The starting design was a 124-residue nanobody that sat against a four-helix bundle protein from Eubacteriales, its binding loops spread over the target's N-terminal tail and neighbouring helices.

Target sequence: MSVKSYKELLVWQKAMLLTEETYRLAKLLPREELYALSGQMRRAAVSIPSNIAEGQARSSTKEFVNFLSIARGSTAELETQLTICVRLKYLQQSQTGPALSLCSEVGKMLNALIGKLSAAH

Starting nanobody: QVQLQESGGGLVQAGGSLRLSCAASEHTFSSYVMGWFRQAPGKEREFVAAIEVGYSFTYYADSVKGRFTISRDNAKRTQYLQMSSLKPEDTAVYYCAASPDDYGSIHPDDFDYWGQGTQVTVSS

Backbone model:
Amino acid sequence: MSVKSYKELLVWQKAMLLTEETYRLAKLLPREELYALSGQMRRAAVSIPSNIAEGQARSSTKEFVNFLSIARGSTAELETQLTICVRLKYLQQSQTGPALSLCSEVGKMLNALIGKLSAAH
Amino acid sequence: QVQLQESGGGLVQAGGSLRLSCAASEHTFSSYVMGWFRQAPGKEREFVAAIEVGYSFTYYADSVKGRFTISRDNAKRTQYLQMSSLKPEDTAVYYCAASPDDYGSIHPDDFDYWGQGTQVTVSS
Repeated sequence: MSVKSYKELLVWQKAMLLTEETYRLAKLLPREELYALSGQMRRAAVSIPSNIAEGQARSSTKEFVNFLSIARGSTAELETQLTICVRLKYLQQSQTGPALSLCSEVGKMLNALIGKLSAAH
Repeated sequence: QVQLQESGGGLVQAGGSLRLSCAASEHTFSSYVMGWFRQAPGKEREFVAAIEVGYSFTYYADSVKGRFTISRDNAKRTQYLQMSSLKPEDTAVYYCAASPDDYGSIHPDDFDYWGQGTQVTVSS
């Protein structure tokens, strides 16, 4: 892999967009969720691009894969939390559509990147 | 064997506009990212713009943001680079490139298919 910076990874770029969208949605939740579901969503969202970046900055492919796996886990966590928001009627399905689409895309890109890096090792 | 063919290059005065086109052979179905790179004499090939096949997401180098627009016509399987407010420092050979890898990257070594390039010359 020839990437010199995590900013050259499209998955990082999409994870940044997902974080922005999540923060917008989190503001729509009831005030009682500020330090509960809303806070958990924001932490999960930030974790995704943060772990991609930290993994790329590490010295080994094995470490990179480990951090990408953490990012993948946070993506699934966030997807679940967005789904919870719809089921609790805090958000409408149409409001979460863009964020859920980004979760799906980020998850697929993380799987592809992990597979590429694991096969190369 | 994917073949990429650029067109639309030429000579233009500073402040002018050009539109580059990139057409792909029948094998571009597997590409995930289409991109434009450029190389001035004596310099490394550098990223200009990219678009994800099947999605609306576009990416630009800082040096061209606000001046260049990448777009795609899915029916024609053709990418376009609309260049506006051209500067002499935009003078380069412009290359169309494709990546079939679904993990996504804008690093030139992650693009497997390249066109032969089209010259863009911006006079002062």

The structures and binding effects described here were computed, and only experiments could confirm them. Residues are numbered sequentially along each chain, not by an antibody scheme.

Target Leu10 lay at the centre of the site, surrounded by binder Val33, Glu52, Tyr59 and Ile106. The binder's CDR2 reached from target Lys14 to Glu105, while CDR3 spanned from Ser2 in the tail to Lys116. Each variant was built on the best design so far, the incumbent, and compared with it.

The first variant was F57Y/Y59R/D101E. Binder Phe57 had rested against target Lys14, Leu17 and Leu102, Tyr59 against Leu10 and Gln13, and Asp101 had formed a salt bridge with Lys116. When assessed, the variant was predicted to underperform the incumbent. No reliable pose emerged. Adding polar groups beside leucines may have been costly, but the swaps could not be judged separately.

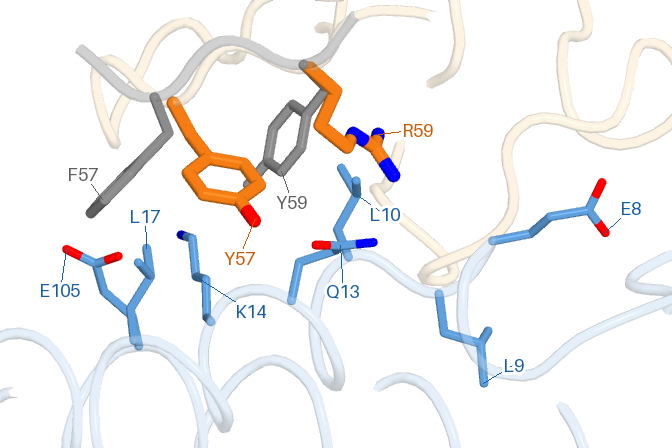
Y59R and F57Y overlaid on the earlier pose, with old side chains gray, new ones orange, and target residues including Leu10, Gln13, Lys14 and Leu17 blue. These views use one predicted model apiece and draw its polar contacts as dashes; only those that persist from model to model count as bonds in the text.

In Y55I/G104P/S105T, the binder gave up a tyrosine lying against target Glu105, a glycine grazing Leu9, Leu10 and Met109, and a serine grazing Val3, Glu8 and Leu10. Once these swaps were made, it was expected to grip more loosely than the incumbent. Its placement was uncertain. Proline restricts the backbone and lacks an amide hydrogen, so it may have distorted CDR3 close to the target.

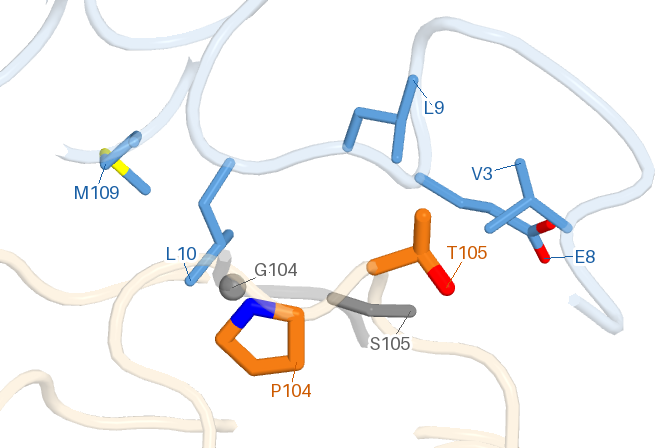
G104P and S105T overlaid on the earlier pose near target Val3, Glu8, Leu9, Leu10 and Met109.

S105N changed only that lightly engaged CDR3 serine. Against the incumbent, this variant was the weaker predicted binder. The asparagine's contacts could not be established, though the result suggested that the loop had little room for a larger side chain.

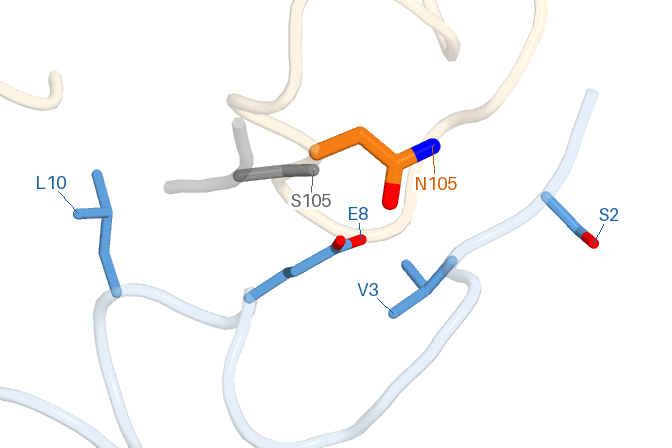
S105N beside target Ser2, Val3, Glu8 and Leu10.

S105T/I106K/D110G altered the same serine and more of CDR3. Binder Ile106 had leaned on target Glu8 and Leu10 and shared a backbone-to-backbone hydrogen bond with Glu8, while Asp110 had only brushed Ser2 and Val3. What the swaps did to computed binding was reduce it, and the starting design stayed. The complex was not confidently modelled. Lysine might have attracted Glu8, but was plausibly a poor replacement for a branched hydrocarbon beside Leu10.

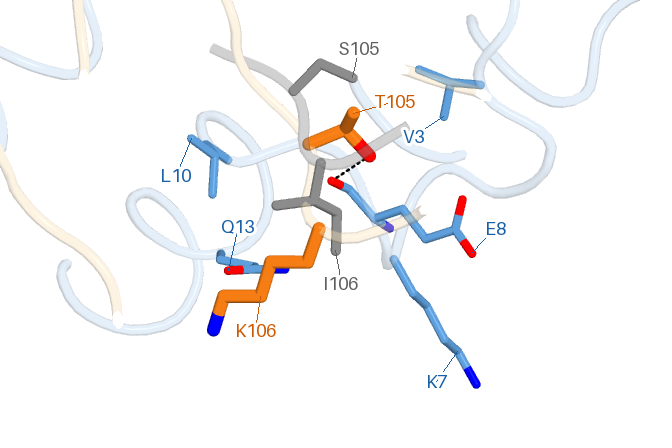
I106K and S105T with target Val3, Lys7, Glu8, Leu10 and Gln13.

Y55I was then tried alone, replacing the CDR2 ring that lay against target Glu105. This variant was expected to show stronger binding than the incumbent, and took its place. Ile55 still touched Glu105, so the gain may have come from a compact side chain fitting the same surface better. By inference, the earlier loss with Y55I/G104P/S105T had involved one or both CDR3 swaps.

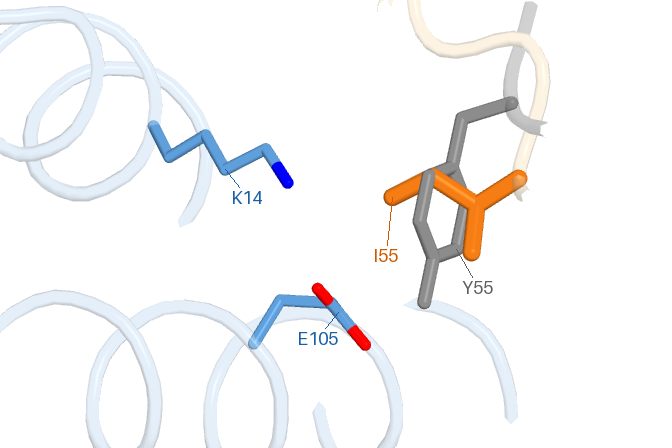
Y55I beside target Lys14 and Glu105.

With Ile55 retained, Y32D replaced a CDR1 tyrosine that only skimmed target Met109. On assessment, the binder fell short of the incumbent in predicted binding. Asp32 found no lasting partner on the target. Extra negative charge in the vicinity of target Glu105 may have been unwelcome, but the contacts gave no clear explanation.

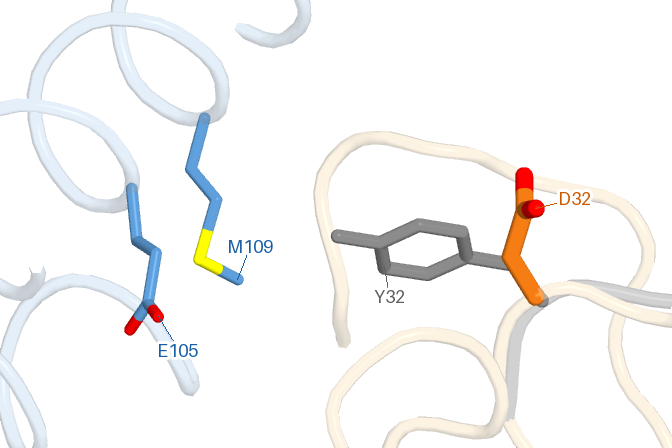
Y32D with target Glu105 and Met109.

D110N exchanged a CDR3 carboxylate for an amide. In the incumbent, binder Asp110 now lay against target Ser2 and hydrogen-bonded to its backbone. With this swap made, the binder was predicted to hold the target far more loosely. It had no dependable pose. Since asparagine is nearly the same shape as aspartate, the charged hydrogen-bond acceptor probably mattered.

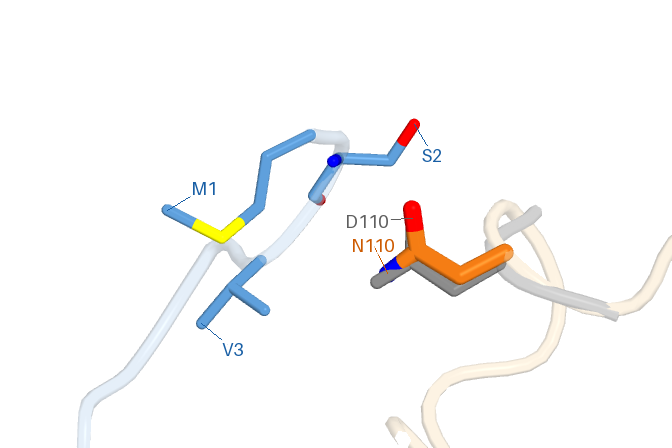
D110N overlaid on the earlier pose near target Met1, Ser2 and Val3.

D110H put an imidazole ring at the same contact with target Ser2. Set against the incumbent, the variant bound far more weakly in the prediction. Again its position was unresolved. Histidine and asparagine can both form hydrogen bonds, so polarity alone seemed insufficient here.

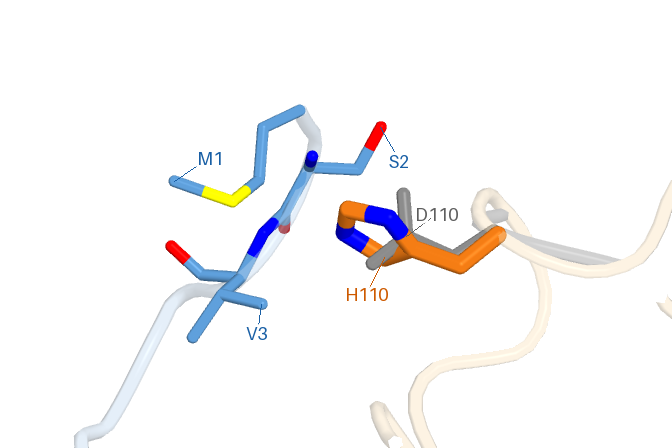
D110H overlaid on the earlier pose beside target Met1, Ser2 and Val3.

S30N/E52Y/S99D made a swap in each CDR. Neither binder serine had steady contact with the target, while Glu52 formed a salt bridge with target Lys14 but also lay near the like-charged Glu105. The effect on predicted binding was a large improvement, and all three swaps passed into the new incumbent.

Tyr52 settled against target Leu10 and Met109, whereas Asn30 and Asp99 remained unengaged. Binder Ile55 gained contact with Lys14 and Met109, and Phe57 with Leu10. In exchange, Phe57 left target Leu102, Tyr103 left Ala112, and Asp109 left Ser2. Covering nonpolar surface and relieving repulsion plausibly outweighed the lost salt bridge, although E52Y was never tested alone.

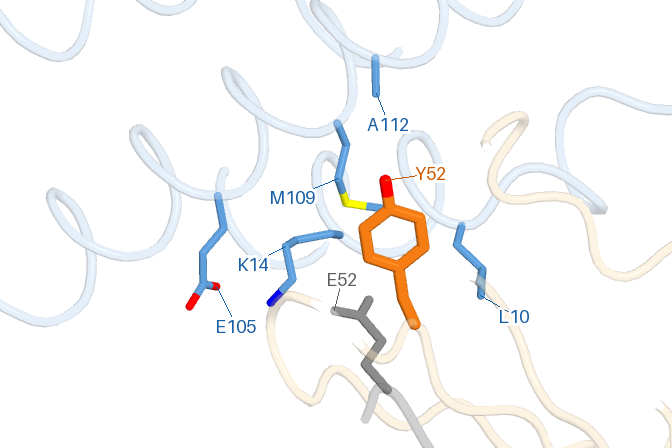
E52Y among target Leu10, Lys14, Glu105, Met109 and Ala112.

I55V trimmed a carbon from the binder side chain touching target Lys14, Glu105 and Met109. The variant was expected to bind on a par with the incumbent, which was kept. Val55 retained Glu105 and Met109 and touched Lys108 in place of Lys14, suggesting that either small branched residue suited this surface.

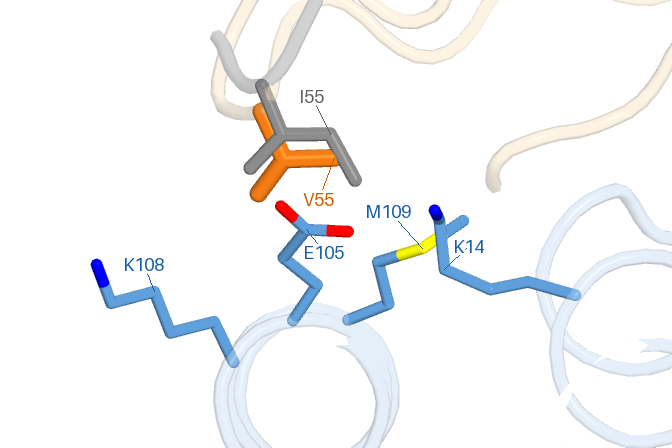
I55V with target Lys14, Glu105, Lys108 and Met109.

Y59N/Y103F/H107Q changed three binder rings. Tyr59 had covered target Leu10 and hydrogen-bonded to Gln13, and Tyr103 had nestled among Met1, Leu113, Lys116 and Leu117. His107 had lain along Ser2, Val3, Lys4 and Glu8, bonding to the Ser2 backbone. When evaluated, the variant was predicted to underperform the incumbent by a wide margin. No trustworthy arrangement was found. Lost packing or altered hydrogen bonding at any of these sites could have been responsible.

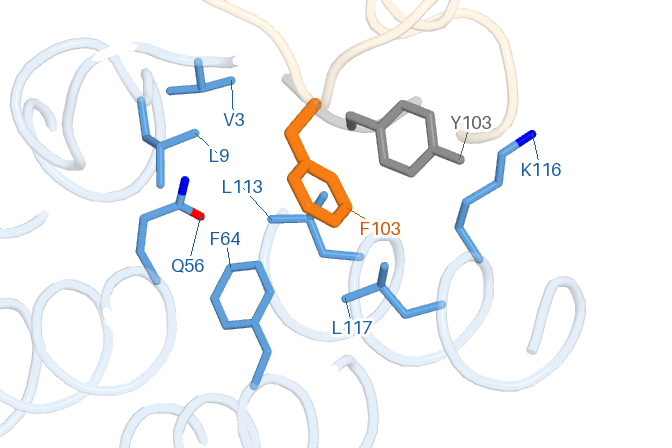
Y103F amid target residues including Val3, Leu9, Leu113, Lys116 and Leu117.

Y52F removed only the hydroxyl from the binder ring resting on target Leu10 and Met109. Once it was gone, the modelled grip was far looser than the incumbent's. The variant could not be placed with confidence. Both glutamate and tyrosine had supported a defined pose, hinting that a polar tip mattered, but Tyr52 had shown no hydrogen bond to the target that would explain the loss.

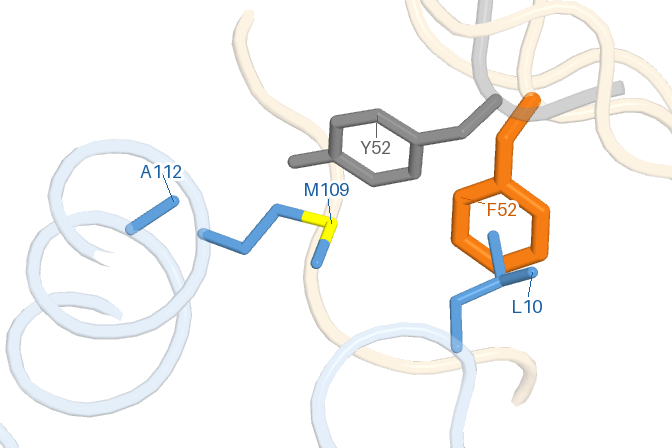
Y52F beside target Leu10, Met109 and Ala112.

F57K introduced a flexible, charged chain where the CDR2 phenylalanine spanned target Leu10, Gln13, Lys14 and Leu17. Compared with the incumbent, this was a far weaker predicted binder. Its contacts were unresolved. Lysine probably covered the leucines poorly and brought positive charge close to Lys14.

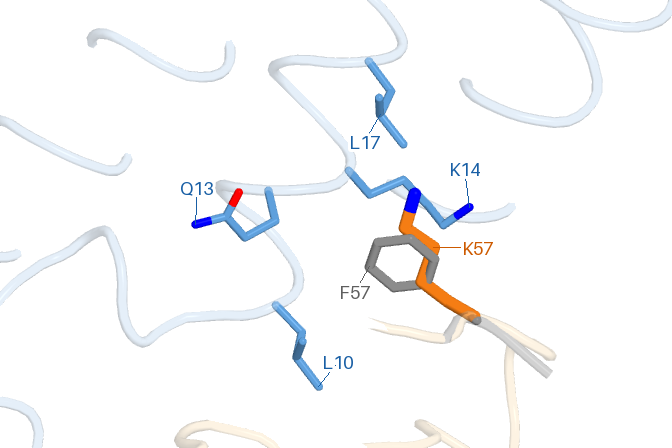
F57K overlaid on the earlier pose against target Leu10, Gln13, Lys14 and Leu17.

D101Y/Y103L/D110H returned to CDR3. Binder Asp101 had paired with target Lys116, Tyr103 had occupied the patch around Leu113 and Leu117, and Asp110 had touched Met1 and hydrogen-bonded to Ser2. What these swaps did to expected binding was cut it sharply relative to the incumbent. No convincing pose remained. D110H had been very damaging alone in an earlier design and may have sufficed here, leaving the other swaps' effects unknown.

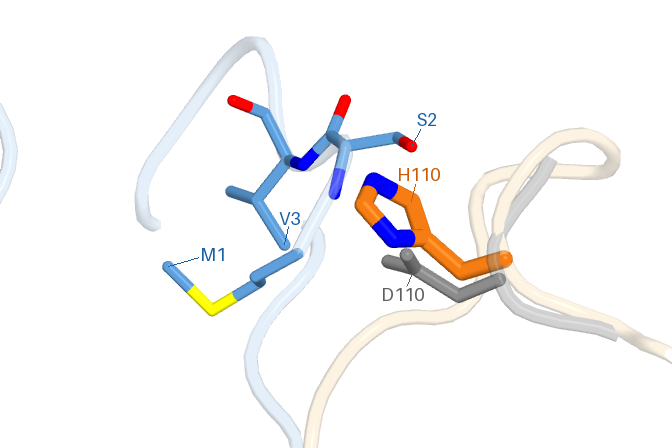
D110H overlaid on the earlier pose with target Met1, Ser2 and Val3.

Y32P placed proline in CDR1, where the tyrosine now had no persistent contact with the target. The variant was expected to bind more strongly than the incumbent, and replaced it. Pro32 made no steady contact either, so the contacts did not explain the gain. Proline may have stiffened the loop beside binder Val33, which touched target Leu10, in a way that aspartate could not.

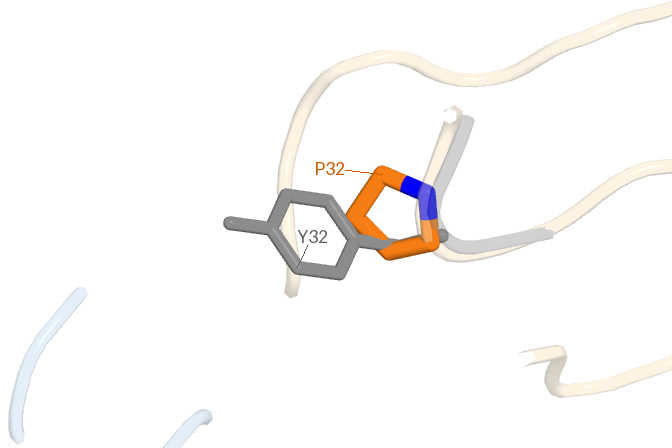
Y32P in the binder, with no target residue close enough to be drawn.

The best design overall thus carried S30N/Y32P/E52Y/Y55I/S99D. It was predicted to bind far better than the starting nanobody, through a confidently modelled interface.

Final nanobody: QVQLQESGGGLVQAGGSLRLSCAASEHTFNSPVMGWFRQAPGKEREFVAAIYVGISFTYYADSVKGRFTISRDNAKRTQYLQMSSLKPEDTAVYYCAADPDDYGSIHPDDFDYWGQGTQVTVSS

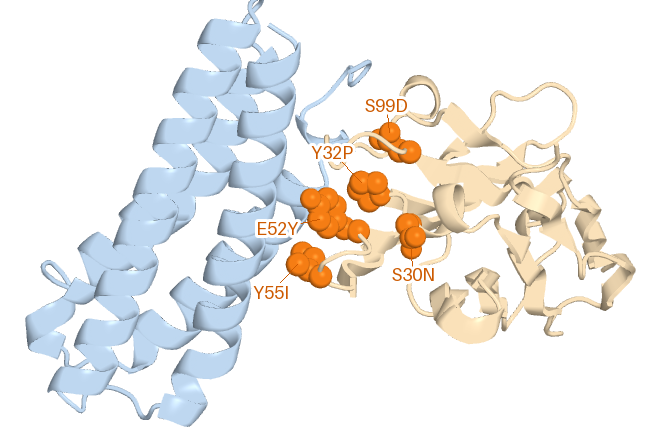
The whole final complex, with the target pale blue, the binder pale orange and side chains that differ from the start as orange spheres.

The predictions favored a binder that enclosed target Leu10 with aliphatic and aromatic side chains, here Val33, Tyr52, Phe57, Tyr59 and Ile106. In CDR2 they preferred tyrosine, hydroxyl included, at 52, isoleucine or valine at 55, and phenylalanine over lysine at 57. In CDR3, Gly104 and Ile106 made backbone hydrogen bonds to target Leu10 and Glu8, respectively. The acidic Asp101 and aromatic Tyr103 held the region around target Lys116, while His107 and Asp110 held the tail. Just off the interface, proline was favored at binder position 32.

The clearest swaps to avoid were those that removed the binder's carboxylate at 110, removed its hydroxyl at 52, or put lysine at 57. Aspartate at 32 and asparagine at 105 carried smaller predicted costs. Changes at 59, 101, 103, 104, 106 and 107 lost only in combination, so the predictions supported keeping those residues without showing that each was essential.